User: An arginine on one strand of a nitroreductase from Actinomycetota lies among the three binding loops of a nanobody. How do the two proteins meet?

The target is MAYLKPPPLTRHVANPLAMRLGGRGVATLTVTGRRTGRPRKVPVIPVDIGEKHYLVSPYGESDWVRNLRAAGRGALSRKGHAENFNASEVPPEQREAIIARYRAVAGHSVDRCFAQMPAPADHPVFQVVRAGQTT

The starting nanobody is QWQLVESGGGLVQAGGSLRLSCTASGFIVSDNLTGWYRQTAGNEREWVAFINYQGRTNYADSVKGRFTISRDNAKNTVYLQMNSLKPEDTAVYYCATELFSRLFEWSWGQGTPVTVSS

A model of the two together, with the target as the first chain:
Amino acid sequence: MAYLKPPPLTRHVANPLAMRLGGRGVATLTVTGRRTGRPRKVPVIPVDIGEKHYLVSPYGESDWVRNLRAAGRGALSRKGHAENFNASEVPPEQREAIIARYRAVAGHSVDRCFAQMPAPADHPVFQVVRAGQTT
Amino acid sequence: QWQLVESGGGLVQAGGSLRLSCTASGFIVSDNLTGWYRQTAGNEREWVAFINYQGRTNYADSVKGRFTISRDNAKNTVYLQMNSLKPEDTAVYYCATELFSRLFEWSWGQGTPVTVSS
């Protein structure tokens, strides 16, 4: 199983350049744990391409990837606002542009992950679609 | 208002097979995360298998290759086909769903007991 142990994502707090490139900064992903059925929280850096929204794992097949794959949905929260979403995994052959955008937004903090695992197949990518509901 | 009704449990010898059924009313199983947990006396419920709204299945390592989850959308029913049963599979099996409108809150059926004799 190829993956890198992630550092705390608190180091990925929004930077001014990423915000100008359309980055959204760090969000909290909440996903049902596949072993317990209980919610699990992890920081992520969502990225947008046009109107489409994505999550990228720089660390490979992490627990949040496996939990999101199993559930197919979760919640993203920023600044006290949470939205439910449906997720679908992007096939490896469609990941290149999304990963490039993610690396531009996330900055140098993820460069080592992609140097150690350069293949797109080693970096799960999910498209996330809001439920179309407001609370 | 919402119900999950399990059936198909019983007594079976090791190496045998059972098929559990879970029929939902009050919600659509294909719109939600639905699957199975099991519980032995004195222990927490253990995840067994889920099928998500996209039809993607996922299994606990202890049952992978032996159990198959599926659903019939016309009958609003989820199935667990349990093959090559072992005494360790003895448990009360619960159908469970996590509704998208209420993420992280599970609704449970009453459970159906399965006993695998050696």

Model: All structures and effects here come from computed predictions of the interface, not from measurements. Numbering runs sequentially along each chain, without an antibody scheme. The arginine is target R73, touched by binder D31, Y53, F100 and L103. Binder Y37, W47, E98, F104 and W106 meet a second stretch, from target T30 to P39.

User: Is binding gained or reduced with F100→R in the binder?

Model: Gained, by prediction, so this design becomes the incumbent, the best so far and the base for further substitutions. In CDR3, phenylalanine lies against target R73, N84, F85, N86 and A131, with a backbone hydrogen bond to N84. Arginine keeps only the R73 contact, so the contacts don't explain the gain.

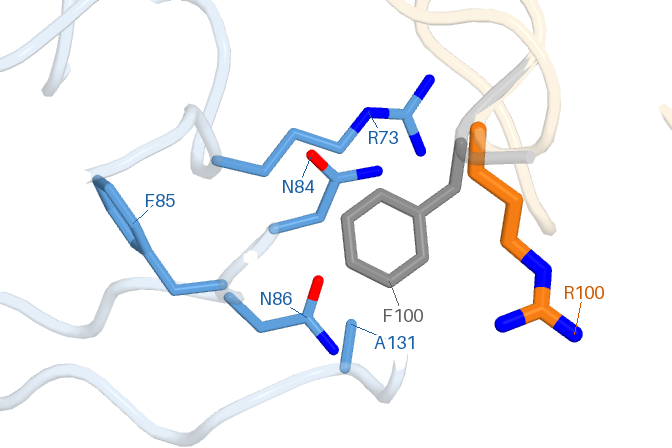
F100→R beside target R73, N84 and A131, with the old side chain gray, the new one orange and target residues blue. Throughout, dashed lines are the polar contacts of just the one model drawn; the text goes by what most predictions agree on, which may be fewer bonds.

User: Is the Y53→L variant going to bind worse?

Model: No, it is predicted to bind about equally, and the incumbent stays. Leucine keeps this CDR2 position against target G72 and R73 but loses tyrosine's N86 contact and hydrogen bonds to the G72 and A87 backbones. New links may compensate: binder Q54 bonds to target G72, and binder E98 forms a salt bridge with target R73.

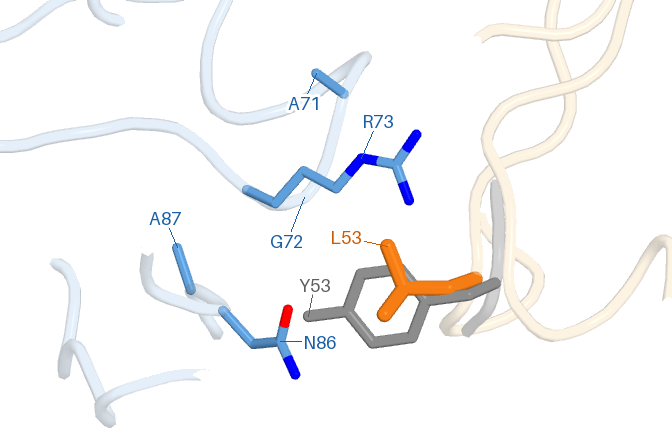
Y53→L beside target G72, R73, N86 and A87.

User: Might Q54→Y be expected to bind more poorly?

Model: Yes, far poorer binding is expected. The CDR2 glutamine hydrogen-bonds to the backbone of target A87, whereas the tyrosine design cannot be placed reliably. The ring may be too bulky to serve that polar contact.

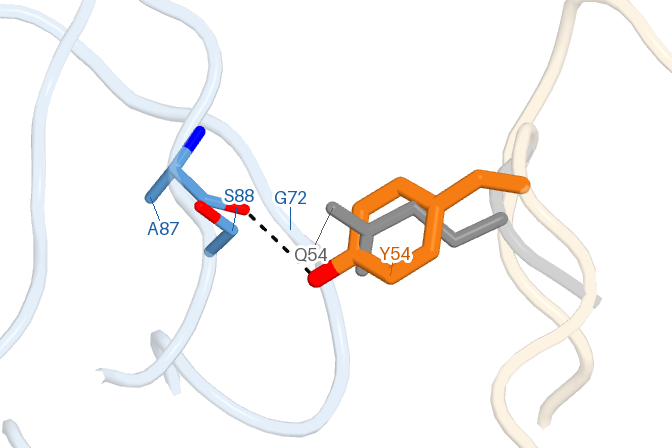
Q54→Y beside target G72, A87 and S88.

User: Does D31→S + R100→W reduce binding?

Model: Yes, predicted binding falls. In CDR1, serine only grazes target R73, losing aspartate's backbone hydrogen bond. Tryptophan keeps arginine's contact with target R73 and adds N84 and A131. This pairing cannot show which substitution is responsible.

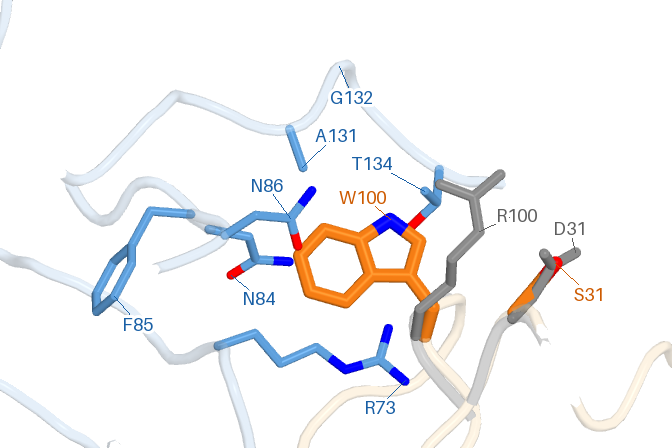
D31→S + R100→W, with target R73, N84 and A131.

User: Say what Y53→E does to the interaction.

Model: It greatly loosens the modelled interaction. No dependable arrangement replaces tyrosine's fit against target G72, R73 and N86. Since leucine is tolerated, the likely cost is burying a carboxylate near backbone carbonyls, even with an arginine nearby.

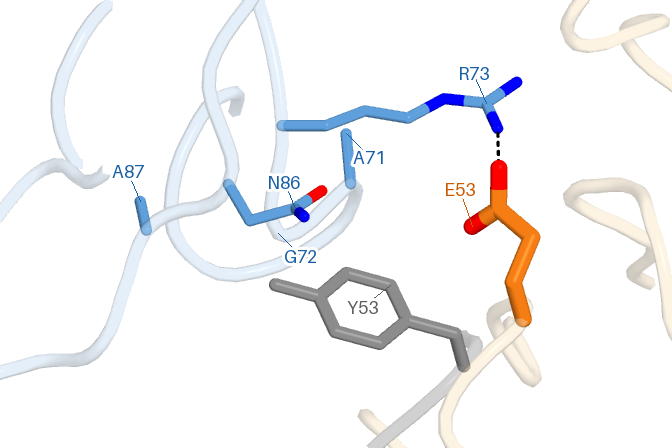
Y53→E beside target G72, R73, N86 and A87.

User: Is binding gained or reduced with L33→W?

Model: Sharply reduced, in the prediction. The CDR1 leucine rests on A71 in a target helix, and with tryptophan the binder's placement becomes uncertain. There is probably too little room for an indole.

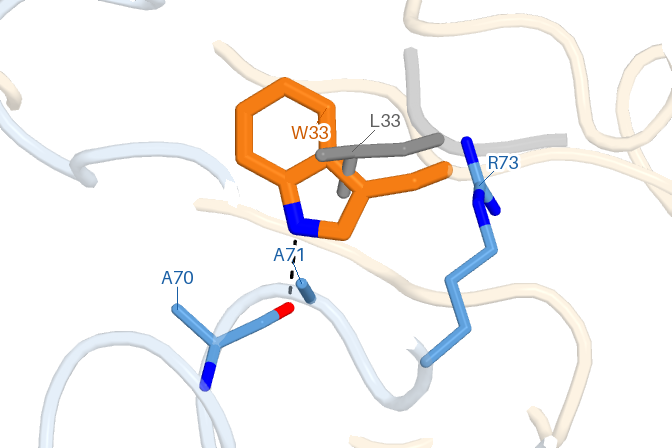
L33→W beside target A70, A71 and R73.

User: Is the Y53→H variant going to bind worse?

Model: No, it is predicted to bind better, and H53 joins R100 in the incumbent. Histidine still lies against target G72 and R73, but hydrogen-bonds to R73 and N86 instead of the G72 and A87 backbones. A compact polar ring may suit these neighbours. The gain comes despite binder R56 losing a salt bridge to target E89.

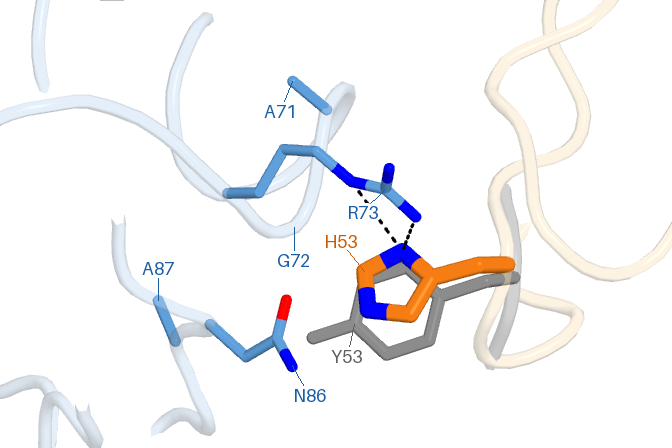
Y53→H beside target G72, R73, N86 and A87.

User: Might D31→S alone be expected to bind more poorly?

Model: No; similar binding is expected, and the incumbent stays. Serine keeps the backbone hydrogen bond to target R73, and binder R56 regains its bridge to target E89. This points to tryptophan in the earlier pair, although the background now differs.

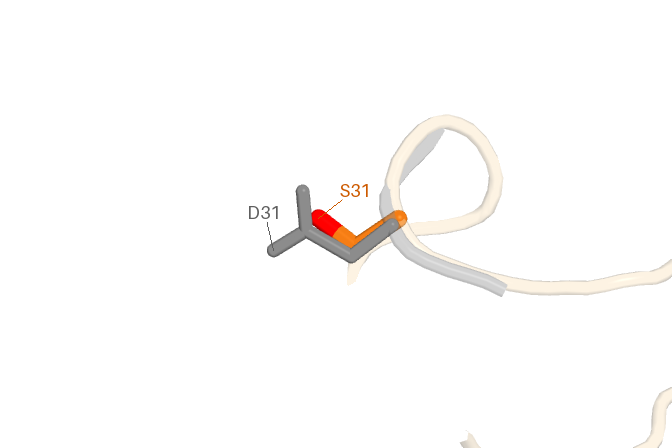
D31→S, with no target residue near enough to draw.

User: Does R100→F + S101→V reduce binding?

Model: Yes, it reduces predicted binding. Arginine now only brushes target R73, while phenylalanine covers R73, N84 and A131. Neither residue at binder position 101 makes steady contact. Binder Y37 and F104 also gain contact with target T36 and A75, respectively, so more contact need not mean a better design.

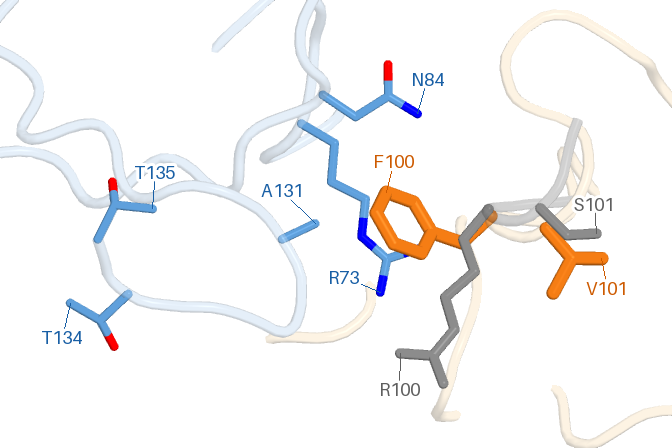
R100→F + S101→V, with target R73, N84 and A131.

User: Say what L99→V does to the interaction.

Model: Nothing notable; the modelled interaction holds, as does the incumbent. The CDR3 leucine has no lasting contact, and valine just reaches target R73. Binder R56 gains the bridge to target E89, while binder E98 loses its packing against target T32.

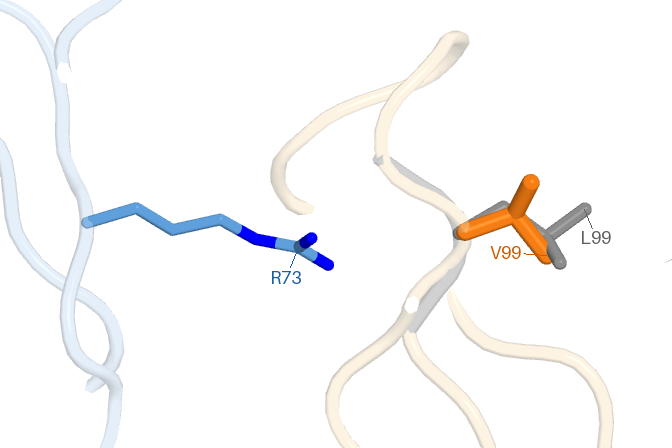
L99→V near target R73.

User: Is binding gained or reduced with N32→R + L33→H?

Model: Predicted binding is greatly reduced. In the incumbent, N32 skims target R73 and L33 sits on target A71; the variant has no trustworthy placement. Repulsion between arginines or loss of leucine's nonpolar fit could each contribute.

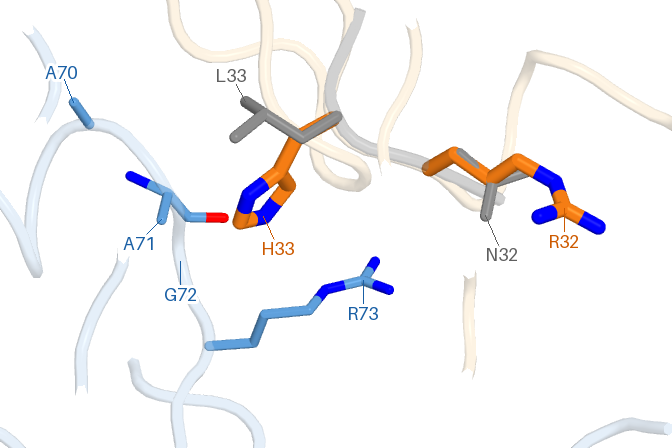
N32→R + L33→H laid onto the earlier design's pose, beside target A71 and R73.

User: Is the D31→I variant going to bind worse?

Model: No, about equally by prediction, so D31 stays. The hydrogen bond to target R73 survives, plausibly because it uses the binder's backbone. Binder E98 also gains a salt bridge to that arginine.

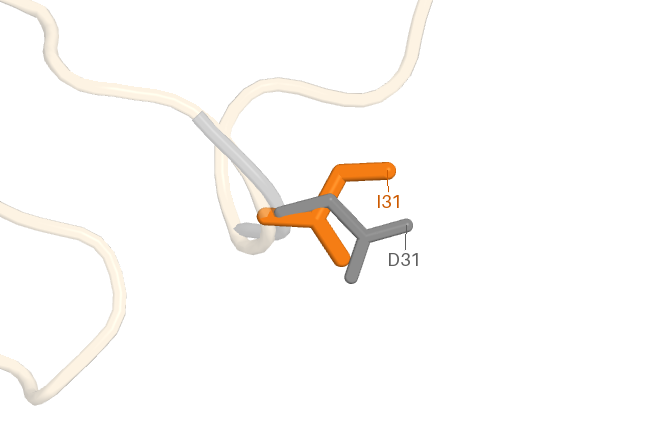
D31→I, with no target residue near enough to draw.

User: Might D31→Q be expected to bind more poorly?

Model: No; similar binding is expected, leaving the incumbent in place. Glutamine trades the backbone hydrogen bond for a glancing contact with target R73, suggesting that even this bond is dispensable.

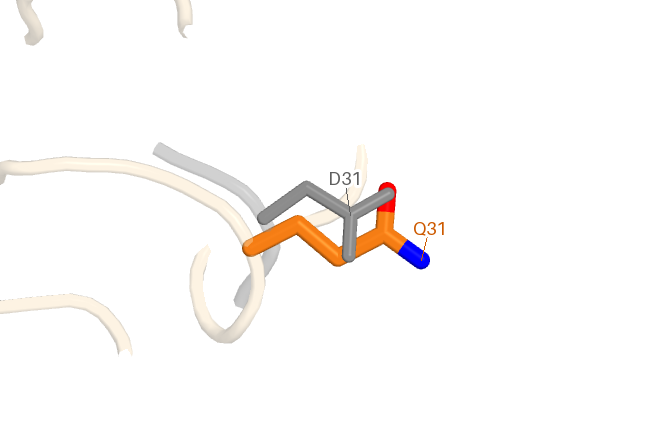
D31→Q, with no target residue near enough to draw.

User: Does S101→T reduce binding?

Model: No, computed binding holds, and S101 stays. Neither side chain steadily touches the target. The bridge from binder R56 to target E89 returns, again without evident benefit.

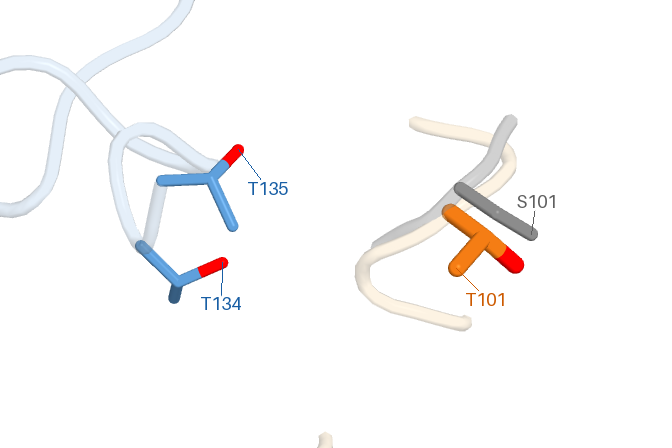
S101→T near target T134 and T135.

User: Say what W106→N does to the interaction.

Model: It loosens the predicted interaction. The CDR3 tryptophan lies across target T32 and G37 and hydrogen-bonds to the G37 backbone. With asparagine the binder docks differently, the new residue bonding to target R24, D48 and the G50 backbone. The broad ring probably helps anchor the original orientation.

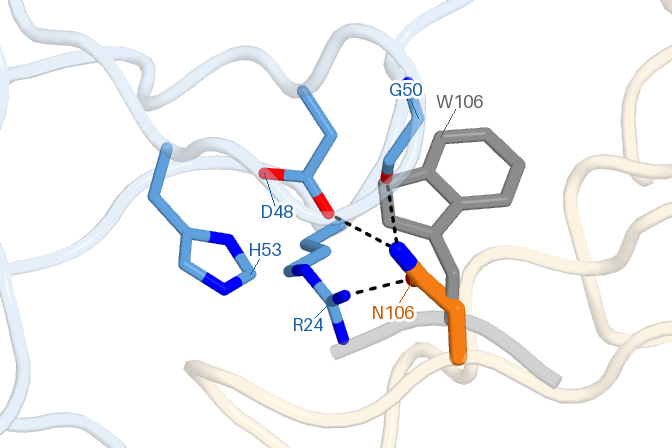
W106→N, with the old binder laid onto the new pose, beside target R24, D48 and G50.

User: Is binding gained or reduced with R100→T?

Model: Neither; predicted binding is unchanged, and R100 stays. Threonine hydrogen-bonds to target R73, which arginine only brushes. That target residue also gains a salt bridge from binder E98 and loses its bond to binder D31. The earlier gain may therefore owe more to removing phenylalanine than to adding arginine.

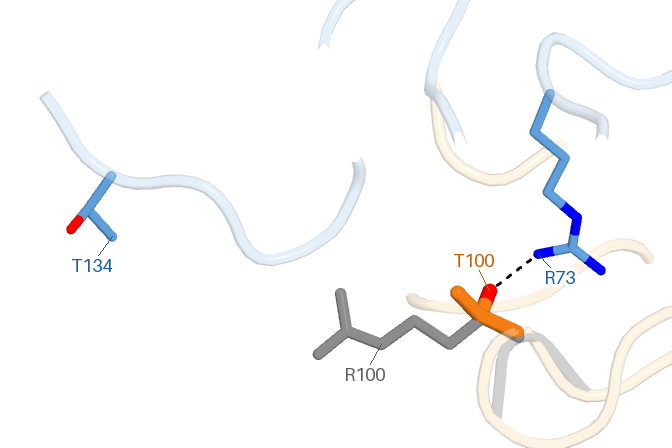
R100→T beside target R73 and T134.

User: Is the R56→E + E98→Q variant going to bind worse?

Model: No, it is predicted to bind better and becomes the incumbent. In CDR2, R56 presses against the similarly charged target R69, which glutamate only lightly contacts. In CDR3, glutamine keeps the hydrogen bond to target T32 but not the packing. Binder N52 gains a hydrogen bond to the target R69 backbone, and binder Q54 one to target S88. Relief of repulsion is plausible, but neither substitution is tested alone.

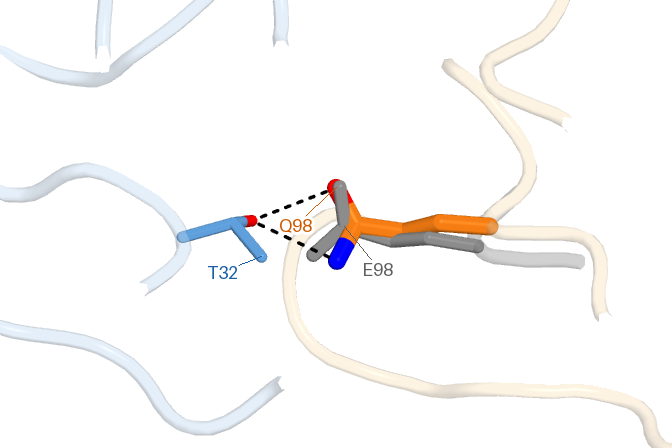
E98→Q beside target T32.

User: Might E56→W be expected to bind more poorly?

Model: Yes, much poorer binding is expected, so E56 stays. Tryptophan makes fuller contact with target R69, and binder F104 gains contact with target G74, neither of which explains the drop. Losing a negative charge near target R69 may matter.

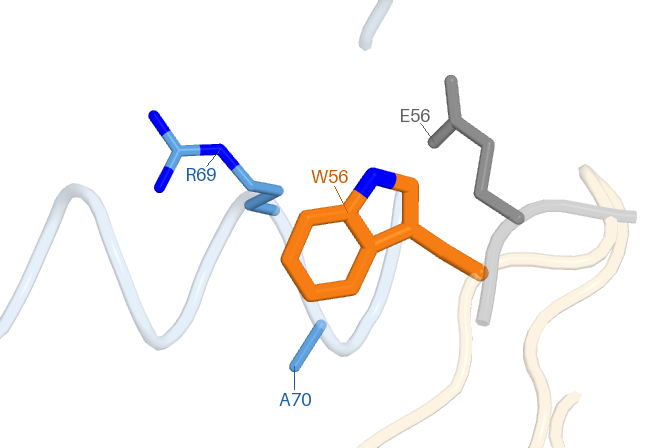
E56→W beside target R69 and A70.

User: Which design comes out best?

Model: The one carrying Y53→H + R56→E + E98→Q + F100→R. It is predicted to bind far better than the start, with moderate confidence in its interface.

Its sequence is QWQLVESGGGLVQAGGSLRLSCTASGFIVSDNLTGWYRQTAGNEREWVAFINHQGETNYADSVKGRFTISRDNAKNTVYLQMNSLKPEDTAVYYCATQLRSRLFEWSWGQGTPVTVSS

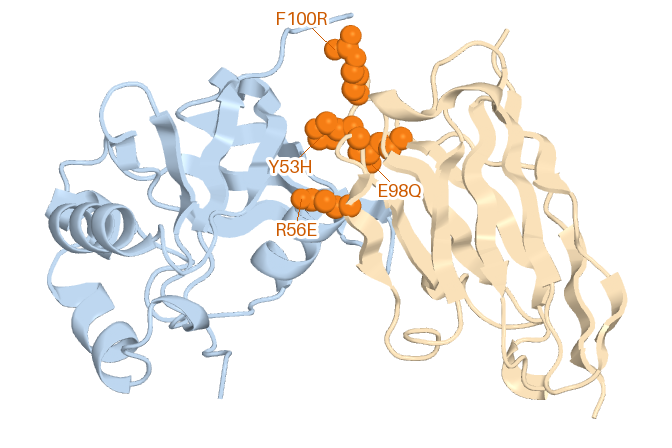
The whole final complex, with the target pale blue, the binder pale orange and side chains that differ from the start as orange spheres.

User: What does this target want from a binder?

Model: The predictions favor keeping binder L33 against target A71, Q54 bonded to target A87 and S88, and the W106 ring across target T32 and G37. Binder Y37, W47, F50, N52, N58, L103 and F104 also line the interface, though no substitution tests them.

On the binder, they prefer histidine at 53, a polar, nonaromatic residue such as arginine or threonine at 100, and glutamate at 56 together with glutamine at 98. Position 31 accepts varied side chains, while 99 and 101 tolerate conservative changes. They disfavor bulky aromatics at 33, 54, 56 and probably 100, glutamate at 53, asparagine at 106, and arginine at 32 paired with histidine at 33.